Researcher: The target is the GST C-terminal domain of probable maleylacetoacetate isomerase 1 from Drosophila melanogaster: DPVKRAKIREIVELICSGIQPLQNVSVLDHIGKDQSLQWAQHWISRGFQGLEKVLSHSAGKFCVGDELSMADICLVPQVRNARRYKADLTPYPTIVRLNQELQELDVFKATHPSTQPDCPP

The starting design is a 73-residue minibinder: SRRWRRSYVIELAKLIVKVVLEQAGRSADEVPDSSFLNPEAAVRAAAKVVEKYDFDSGLAEAVYRFLKNFEYN

Where do they meet?

Modeller: The binder's first and fourth helices cover a mostly helical, hydrophobic patch around target Met70, Ile73, Cys74 and Pro77. Target Arg9 and Glu13 add charges, and binder Trp4 lies against the target loop around Asp118. All structures and outcomes here are computed rather than measured.

Researcher: Each candidate alters the best binder so far, which we'll call the reference. True or false: with leucine in place of Asn73, predicted binding weakens.

Modeller: False; it is predicted to bind about as well. This loop residue goes from grazing target Gln23 and Val25 to resting against Gln23. Elsewhere some contacts disappear, including binder Arg65's hydrogen bond to target Ser17. The starting design remains the reference.

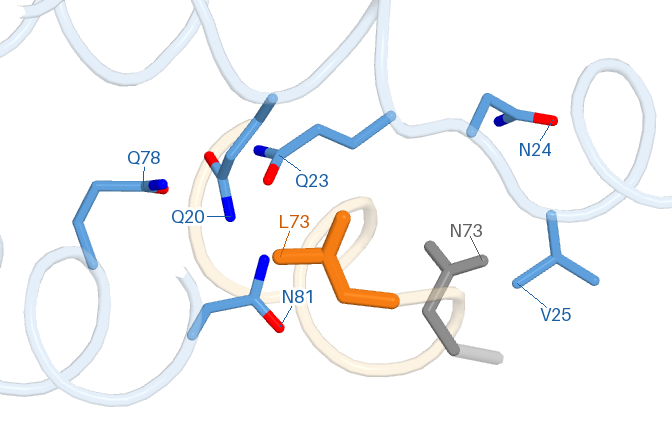
Leucine in place of Asn73 near target Gln23 and Val25, with the old side chain gray, the new one orange and target residues blue. The close-ups each come from a single predicted structure, whose polar contacts are dashed; the description keeps to bonds found in a majority of the models.

Researcher: How do leucine in place of Val20 and glutamate in place of Leu59 affect recognition?

Modeller: Predicted recognition is essentially the same, so neither is kept. Leu20, in the first helix, reaches target Met70 more fully. Glu59, in the fourth, forms a salt bridge with target Arg9, but gives up packing against target Val12 and Met70 and sits near the like-charged Glu13. Gains and costs may cancel.

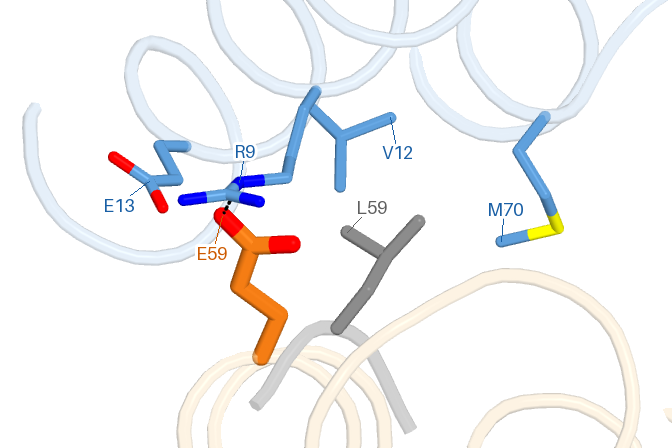
Glutamate in place of Leu59, with target Arg9, Val12, Glu13 and Met70.

Researcher: Is there an affinity gain from glutamate in place of Arg3, leucine in place of Phe66 and tryptophan in place of Phe70?

Modeller: No, predicted affinity falls. In the reference, Arg3 pairs with target Asp118, and both fourth-helix phenylalanines touch target Pro77. Charge repulsion or altered packing could be responsible, but the candidate has no reliable bound arrangement to inspect.

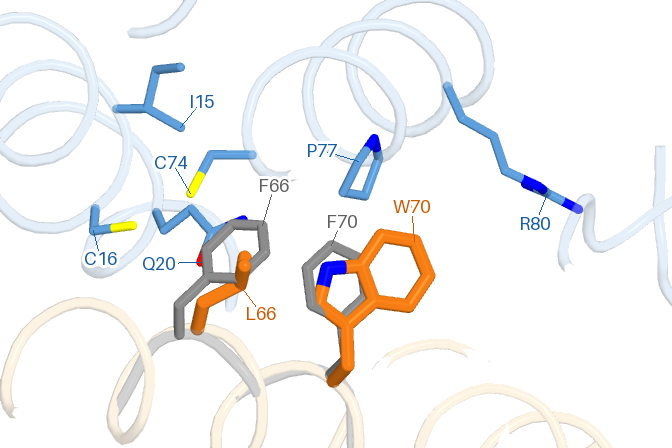
Leucine in place of Phe66 and tryptophan in place of Phe70, with target Cys16, Cys74 and Pro77.

Researcher: What is your best estimate for arginine in place of Leu15 with tyrosine in place of Val63?

Modeller: Binding weakens greatly, by this prediction. Leu15 normally nestles against target Ile73, Val107 and Phe108, and Val63 against target Met70. Charge and extra bulk may suit these oily surfaces poorly, though where this candidate would sit is uncertain.

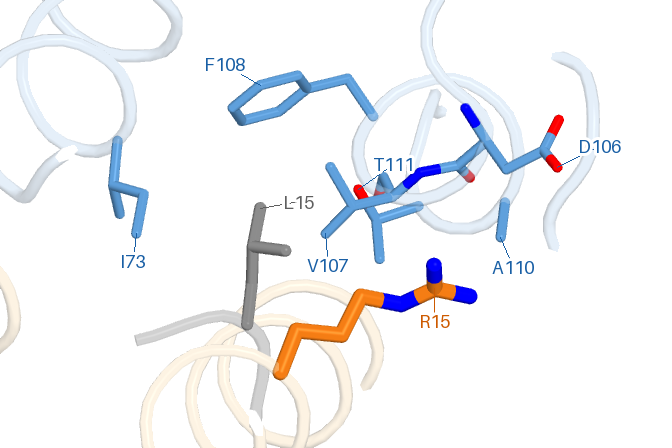
Arginine in place of Leu15, with target Ile73, Val107 and Phe108.

Researcher: Tag valine in place of Trp4 plus tyrosine in place of Ile16: better, worse or tie.

Modeller: Worse, by a large predicted margin. Trp4 spans target Pro113, Asp118, Cys119 and Pro120, a surface valine probably cannot cover. Tyrosine brings a polar hydroxyl where Ile16 meets target Met70 and Ile73. The new contacts cannot be placed with confidence, and either substitution could be at fault.

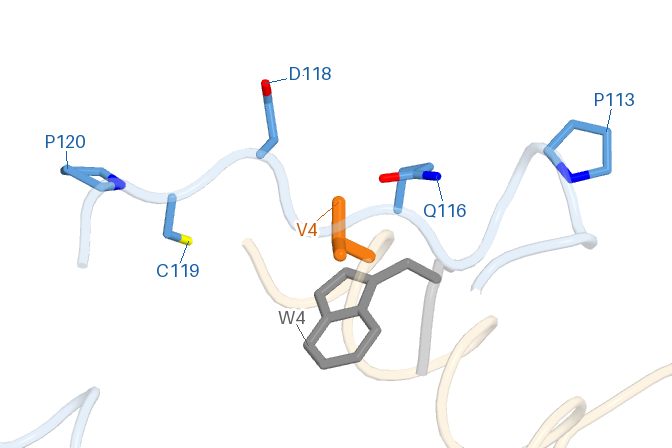
Valine in place of Trp4, with target Pro113, Asp118, Cys119 and Pro120.

Researcher: True or false: with glutamine in place of Tyr8 and arginine in place of Asp54, the binder falls behind the reference.

Modeller: False; predicted binding is about equal. Gln8 gives up the tyrosine's contacts with target Pro77, Thr111 and Pro113, while position 54, previously unengaged in the third helix, just brushes target Arg5. The contacts don't explain why the loss costs so little. The reference stands.

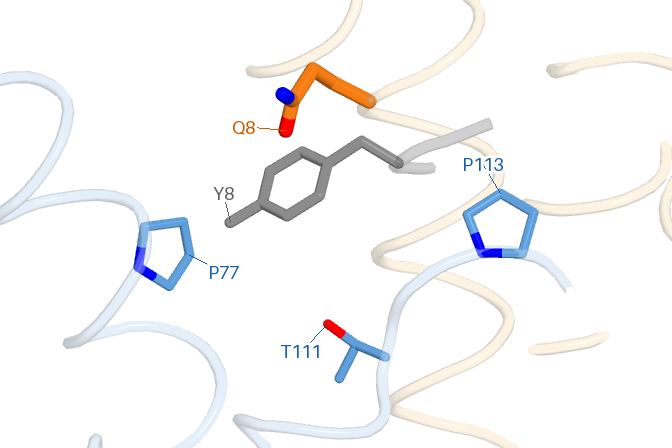
Glutamine in place of Tyr8, with target Pro77, Thr111 and Pro113.

Researcher: Help me understand the effect of phenylalanine in place of Ile16 on recognition.

Modeller: Predicted recognition improves. This first-helix position keeps target Met70 and Ile73 and now reaches Cys74, suggesting that the nonpolar ring fills the patch better. Other contacts rearrange, with binder Asp54 gaining a salt bridge to target Arg5. This candidate becomes the reference.

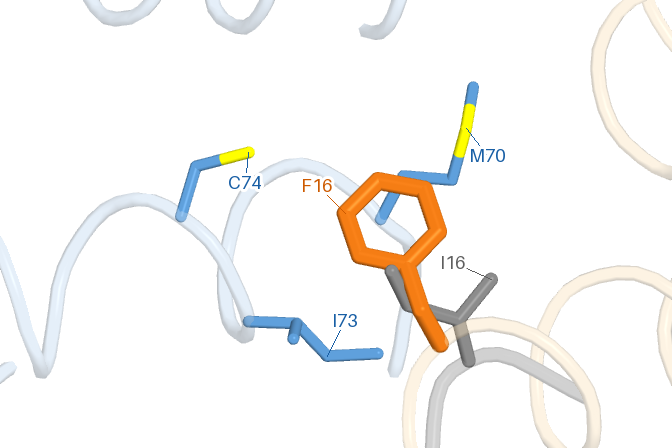
Phenylalanine in place of Ile16, with target Met70, Ile73 and Cys74.

Researcher: Do glutamate in place of Asp54, leucine in place of Glu71 and glutamine in place of Asn73 raise affinity?

Modeller: Yes, predicted affinity improves, and all are carried forward. The longer Glu54 keeps the bridge to target Arg5, adds another to target Arg9 as binder Asp56 loses its own, and touches target Met70. Gln73, like the asparagine in the reference, meets target Val25 and Arg84. Position 71 makes no lasting contact either way. Glutamate's reach is a plausible cause, but it isn't isolated.

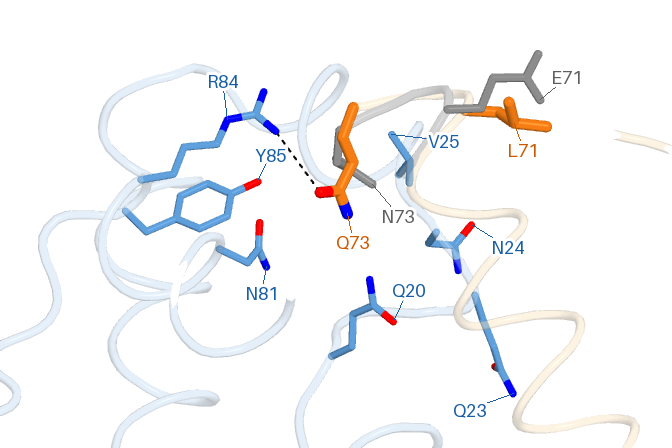
Glutamine in place of Asn73 and leucine in place of Glu71, with target Val25 and Arg84.

Researcher: Would tyrosine in place of Trp4, valine in place of Phe16 and phenylalanine in place of Gln73 strengthen, weaken or preserve binding?

Modeller: Weaken it, by the computed estimate. Tyr4 touches only target Gln116 and Cys119, and Val16 retains only target Met70. Phe73 finds target Gln23, Asn81 and Tyr85 but forfeits the hydrogen bond to Arg84. Any of these losses could contribute.

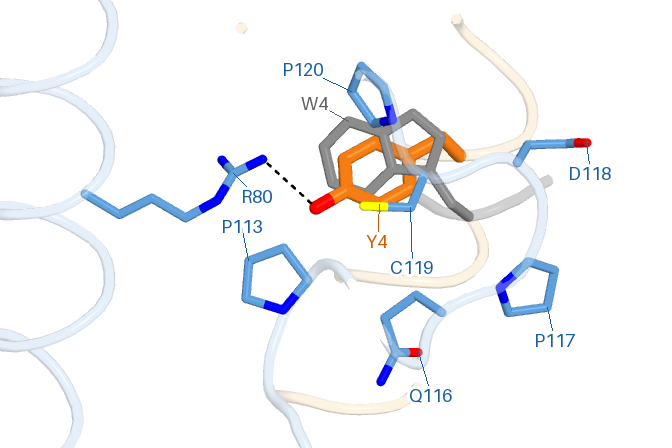
Tyrosine in place of Trp4, with target Pro113, Gln116 and Cys119.

Researcher: Better, worse or tie for leucine in place of Phe66 alone?

Modeller: Worse, as modelled. Leucine still touches target Cys16 and Cys74 but misses Gln20 and Pro77. Being hydrophobic seems insufficient here without the ring's breadth.

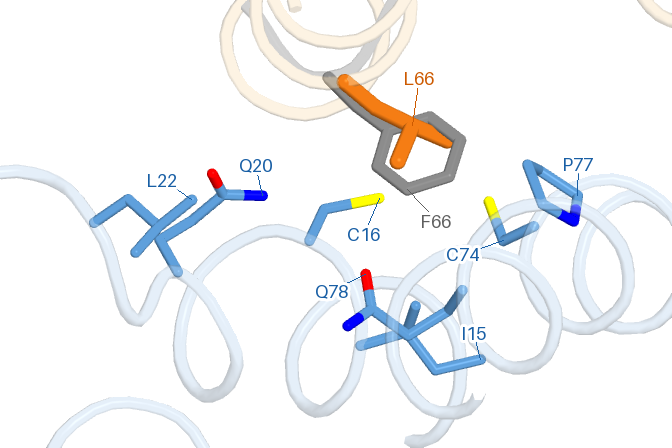
Leucine in place of Phe66, with target Cys16, Gln20, Cys74 and Pro77.

Researcher: True or false: with glycine in place of Glu11 and arginine in place of Ala62, the candidate binds less well than the reference.

Modeller: False; it is predicted to bind better, and becomes the reference. Ala62, in the fourth helix, hardly reaches the target, whereas arginine forms a salt bridge with target Glu13 and a hydrogen bond with Ser17. Gly11 loses most of the glutamate's contact with target Thr111. The new charge pair may explain the gain, although neither substitution appears alone.

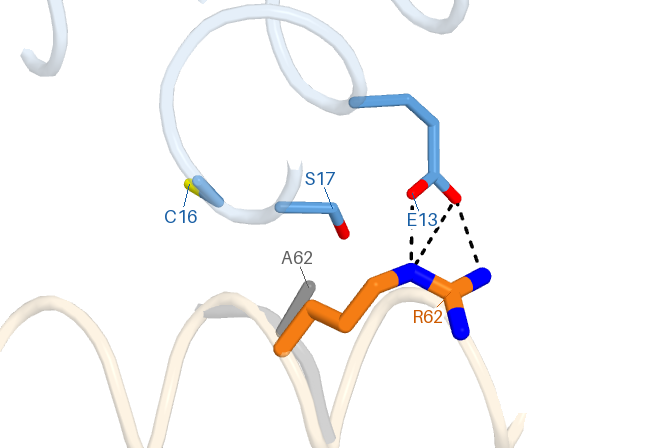
Arginine in place of Ala62, with target Glu13, Cys16 and Ser17.

Researcher: What happens to recognition with isoleucine in place of Trp4 and tryptophan in place of Leu15?

Modeller: Predicted recognition suffers. Ile4 keeps target Pro113 and Cys119 but loses Gln116, Pro120 and Asp118, including the backbone hydrogen bond. Trp15, despite its size, loses target Phe108. Both first-helix positions may fit less closely.

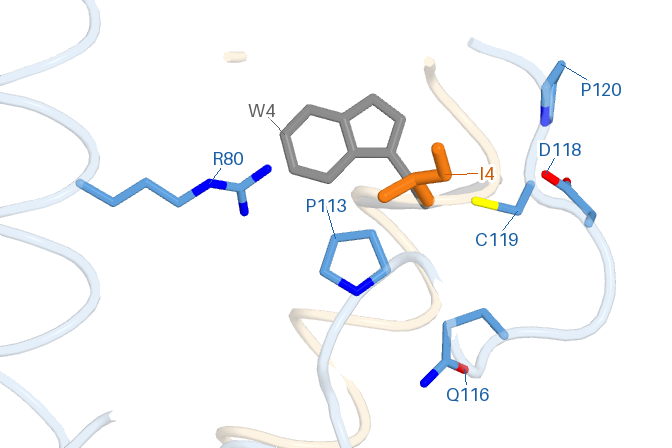
Isoleucine in place of Trp4, with target Pro113, Asp118 and Cys119.

Researcher: Is arginine in place of Trp4, with tyrosine in place of Val63, a gain in affinity?

Modeller: No, predicted affinity drops sharply. Arg4 has no stable hold on the target loop. Tyr63 meets target Val12, Met70 and Cys74, where valine only skims Val12, but binder Phe16 loses target Cys74. Releasing the loop, crowding the central patch or both could account for it.

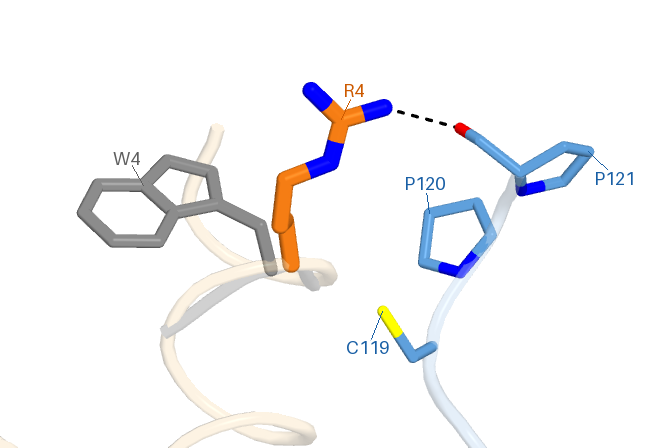
Arginine in place of Trp4, with the old binder overlaid on the new pose and target Cys119, Pro120 and Pro121.

Researcher: What do you estimate for lysine in place of Ser1, glutamine in place of Phe66 and leucine in place of Phe70?

Modeller: Binding is expected to weaken. Gln66 hydrogen-bonds to the backbone of target Cys74 but loses target Ile15, Gln20 and Pro77. Leu70 keeps target Pro77 and loses Asn81, while the terminal Lys1 drops a faint contact with target Asp118. The hydrogen bond apparently cannot offset the combined losses.

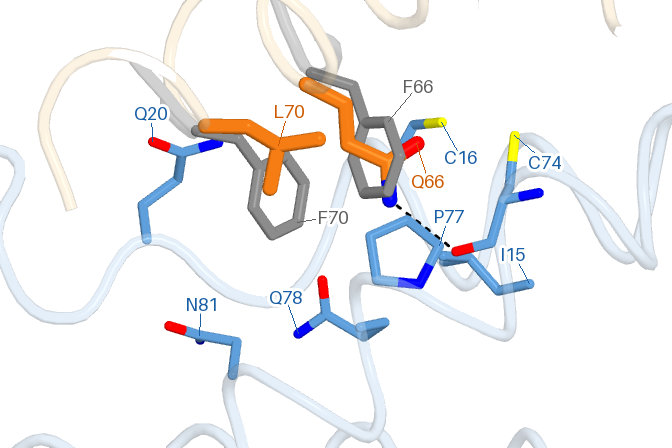
Glutamine in place of Phe66 and leucine in place of Phe70, with target Cys74, Pro77 and Asn81.

Researcher: Tag arginine in place of Ser7 with alanine in place of Tyr64: better, worse or tie.

Modeller: A predicted tie, so neither is kept. Arg7, in the first helix, stays against target Gln116 without serine's hydrogen bond. Position 64, in the fourth, has no consistent target contact before or after, which may explain its tolerance.

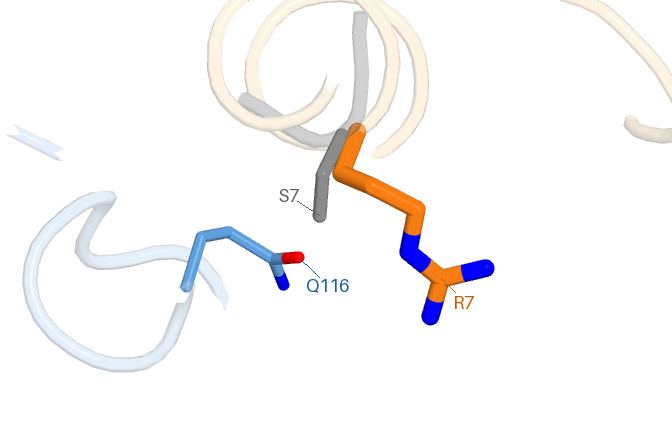
Arginine in place of Ser7, with target Gln116.

Researcher: True or false: methionine in place of Val19 weakens binding.

Modeller: True, it is predicted to bind far less well. This first-helix residue keeps target Leu68, Ser69 and Ile73 and adds Met70, but the binder shifts. Its Phe16 loses target Cys74, its Val20 loses target Met70, and its Glu54 loses the bridge to target Arg5. The longer side chain seems to push its neighbours out of position.

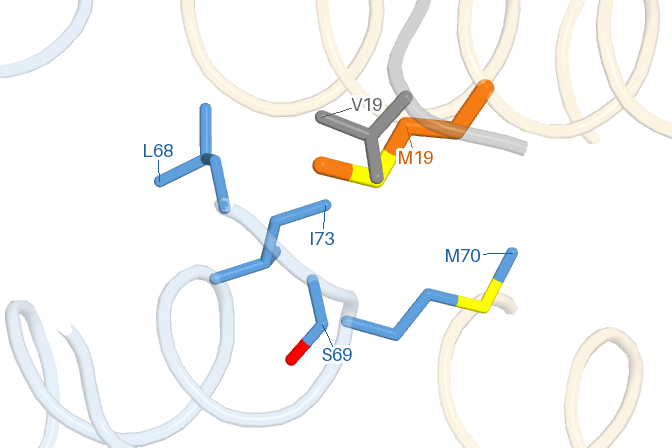
Methionine in place of Val19, with target Leu68, Ser69, Met70 and Ile73.

Researcher: How does arginine in place of Ser7 affect recognition by itself?

Modeller: Predicted recognition looks essentially the same, and the reference stays. Contact with target Gln116 again survives without the hydrogen bond, suggesting that this bond is dispensable.

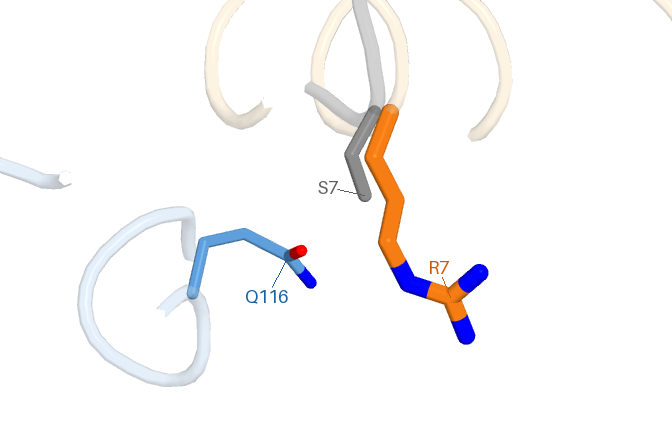
Arginine in place of Ser7 as a lone substitution, with target Gln116.

Researcher: Which design is best overall?

Modeller: The one carrying Gly11, Phe16, Glu54, Arg62, Leu71 and Gln73. It has a confidently modelled interface and is predicted to bind far better than the start: SRRWRRSYVIGLAKLFVKVVLEQAGRSADEVPDSSFLNPEAAVRAAAKVVEKYEFDSGLAERVYRFLKNFLYQ

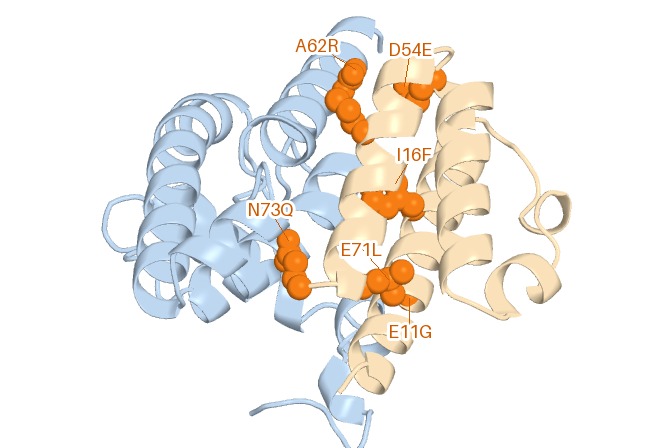
The final complex, with the target pale blue, the binder pale orange and side chains that differ from the start as orange spheres.

Researcher: What does this target want from a binder?

Modeller: The predictions favor a closely fitted hydrophobic centre. Single substitutions support phenylalanine at binder position 16 against target Met70, Ile73 and Cys74, phenylalanine at 66 reaching target Pro77, and a compact valine at 19.

Combined substitutions suggest, less directly, keeping binder Trp4 across the target loop, Leu15 against target Phe108 and Phe70 against target Pro77. They also favor long, complementary charges, with binder Glu54 facing target Arg5 and Arg9, and binder Arg62 facing target Glu13. Binder positions 7, 8 and 64 appear more forgiving.

The predictions argue against shrinking Phe66 or lengthening Val19. Replacing Trp4, putting charge or bulk at 15 and putting tyrosine at 63 also look unfavorable, though each is seen only alongside other substitutions.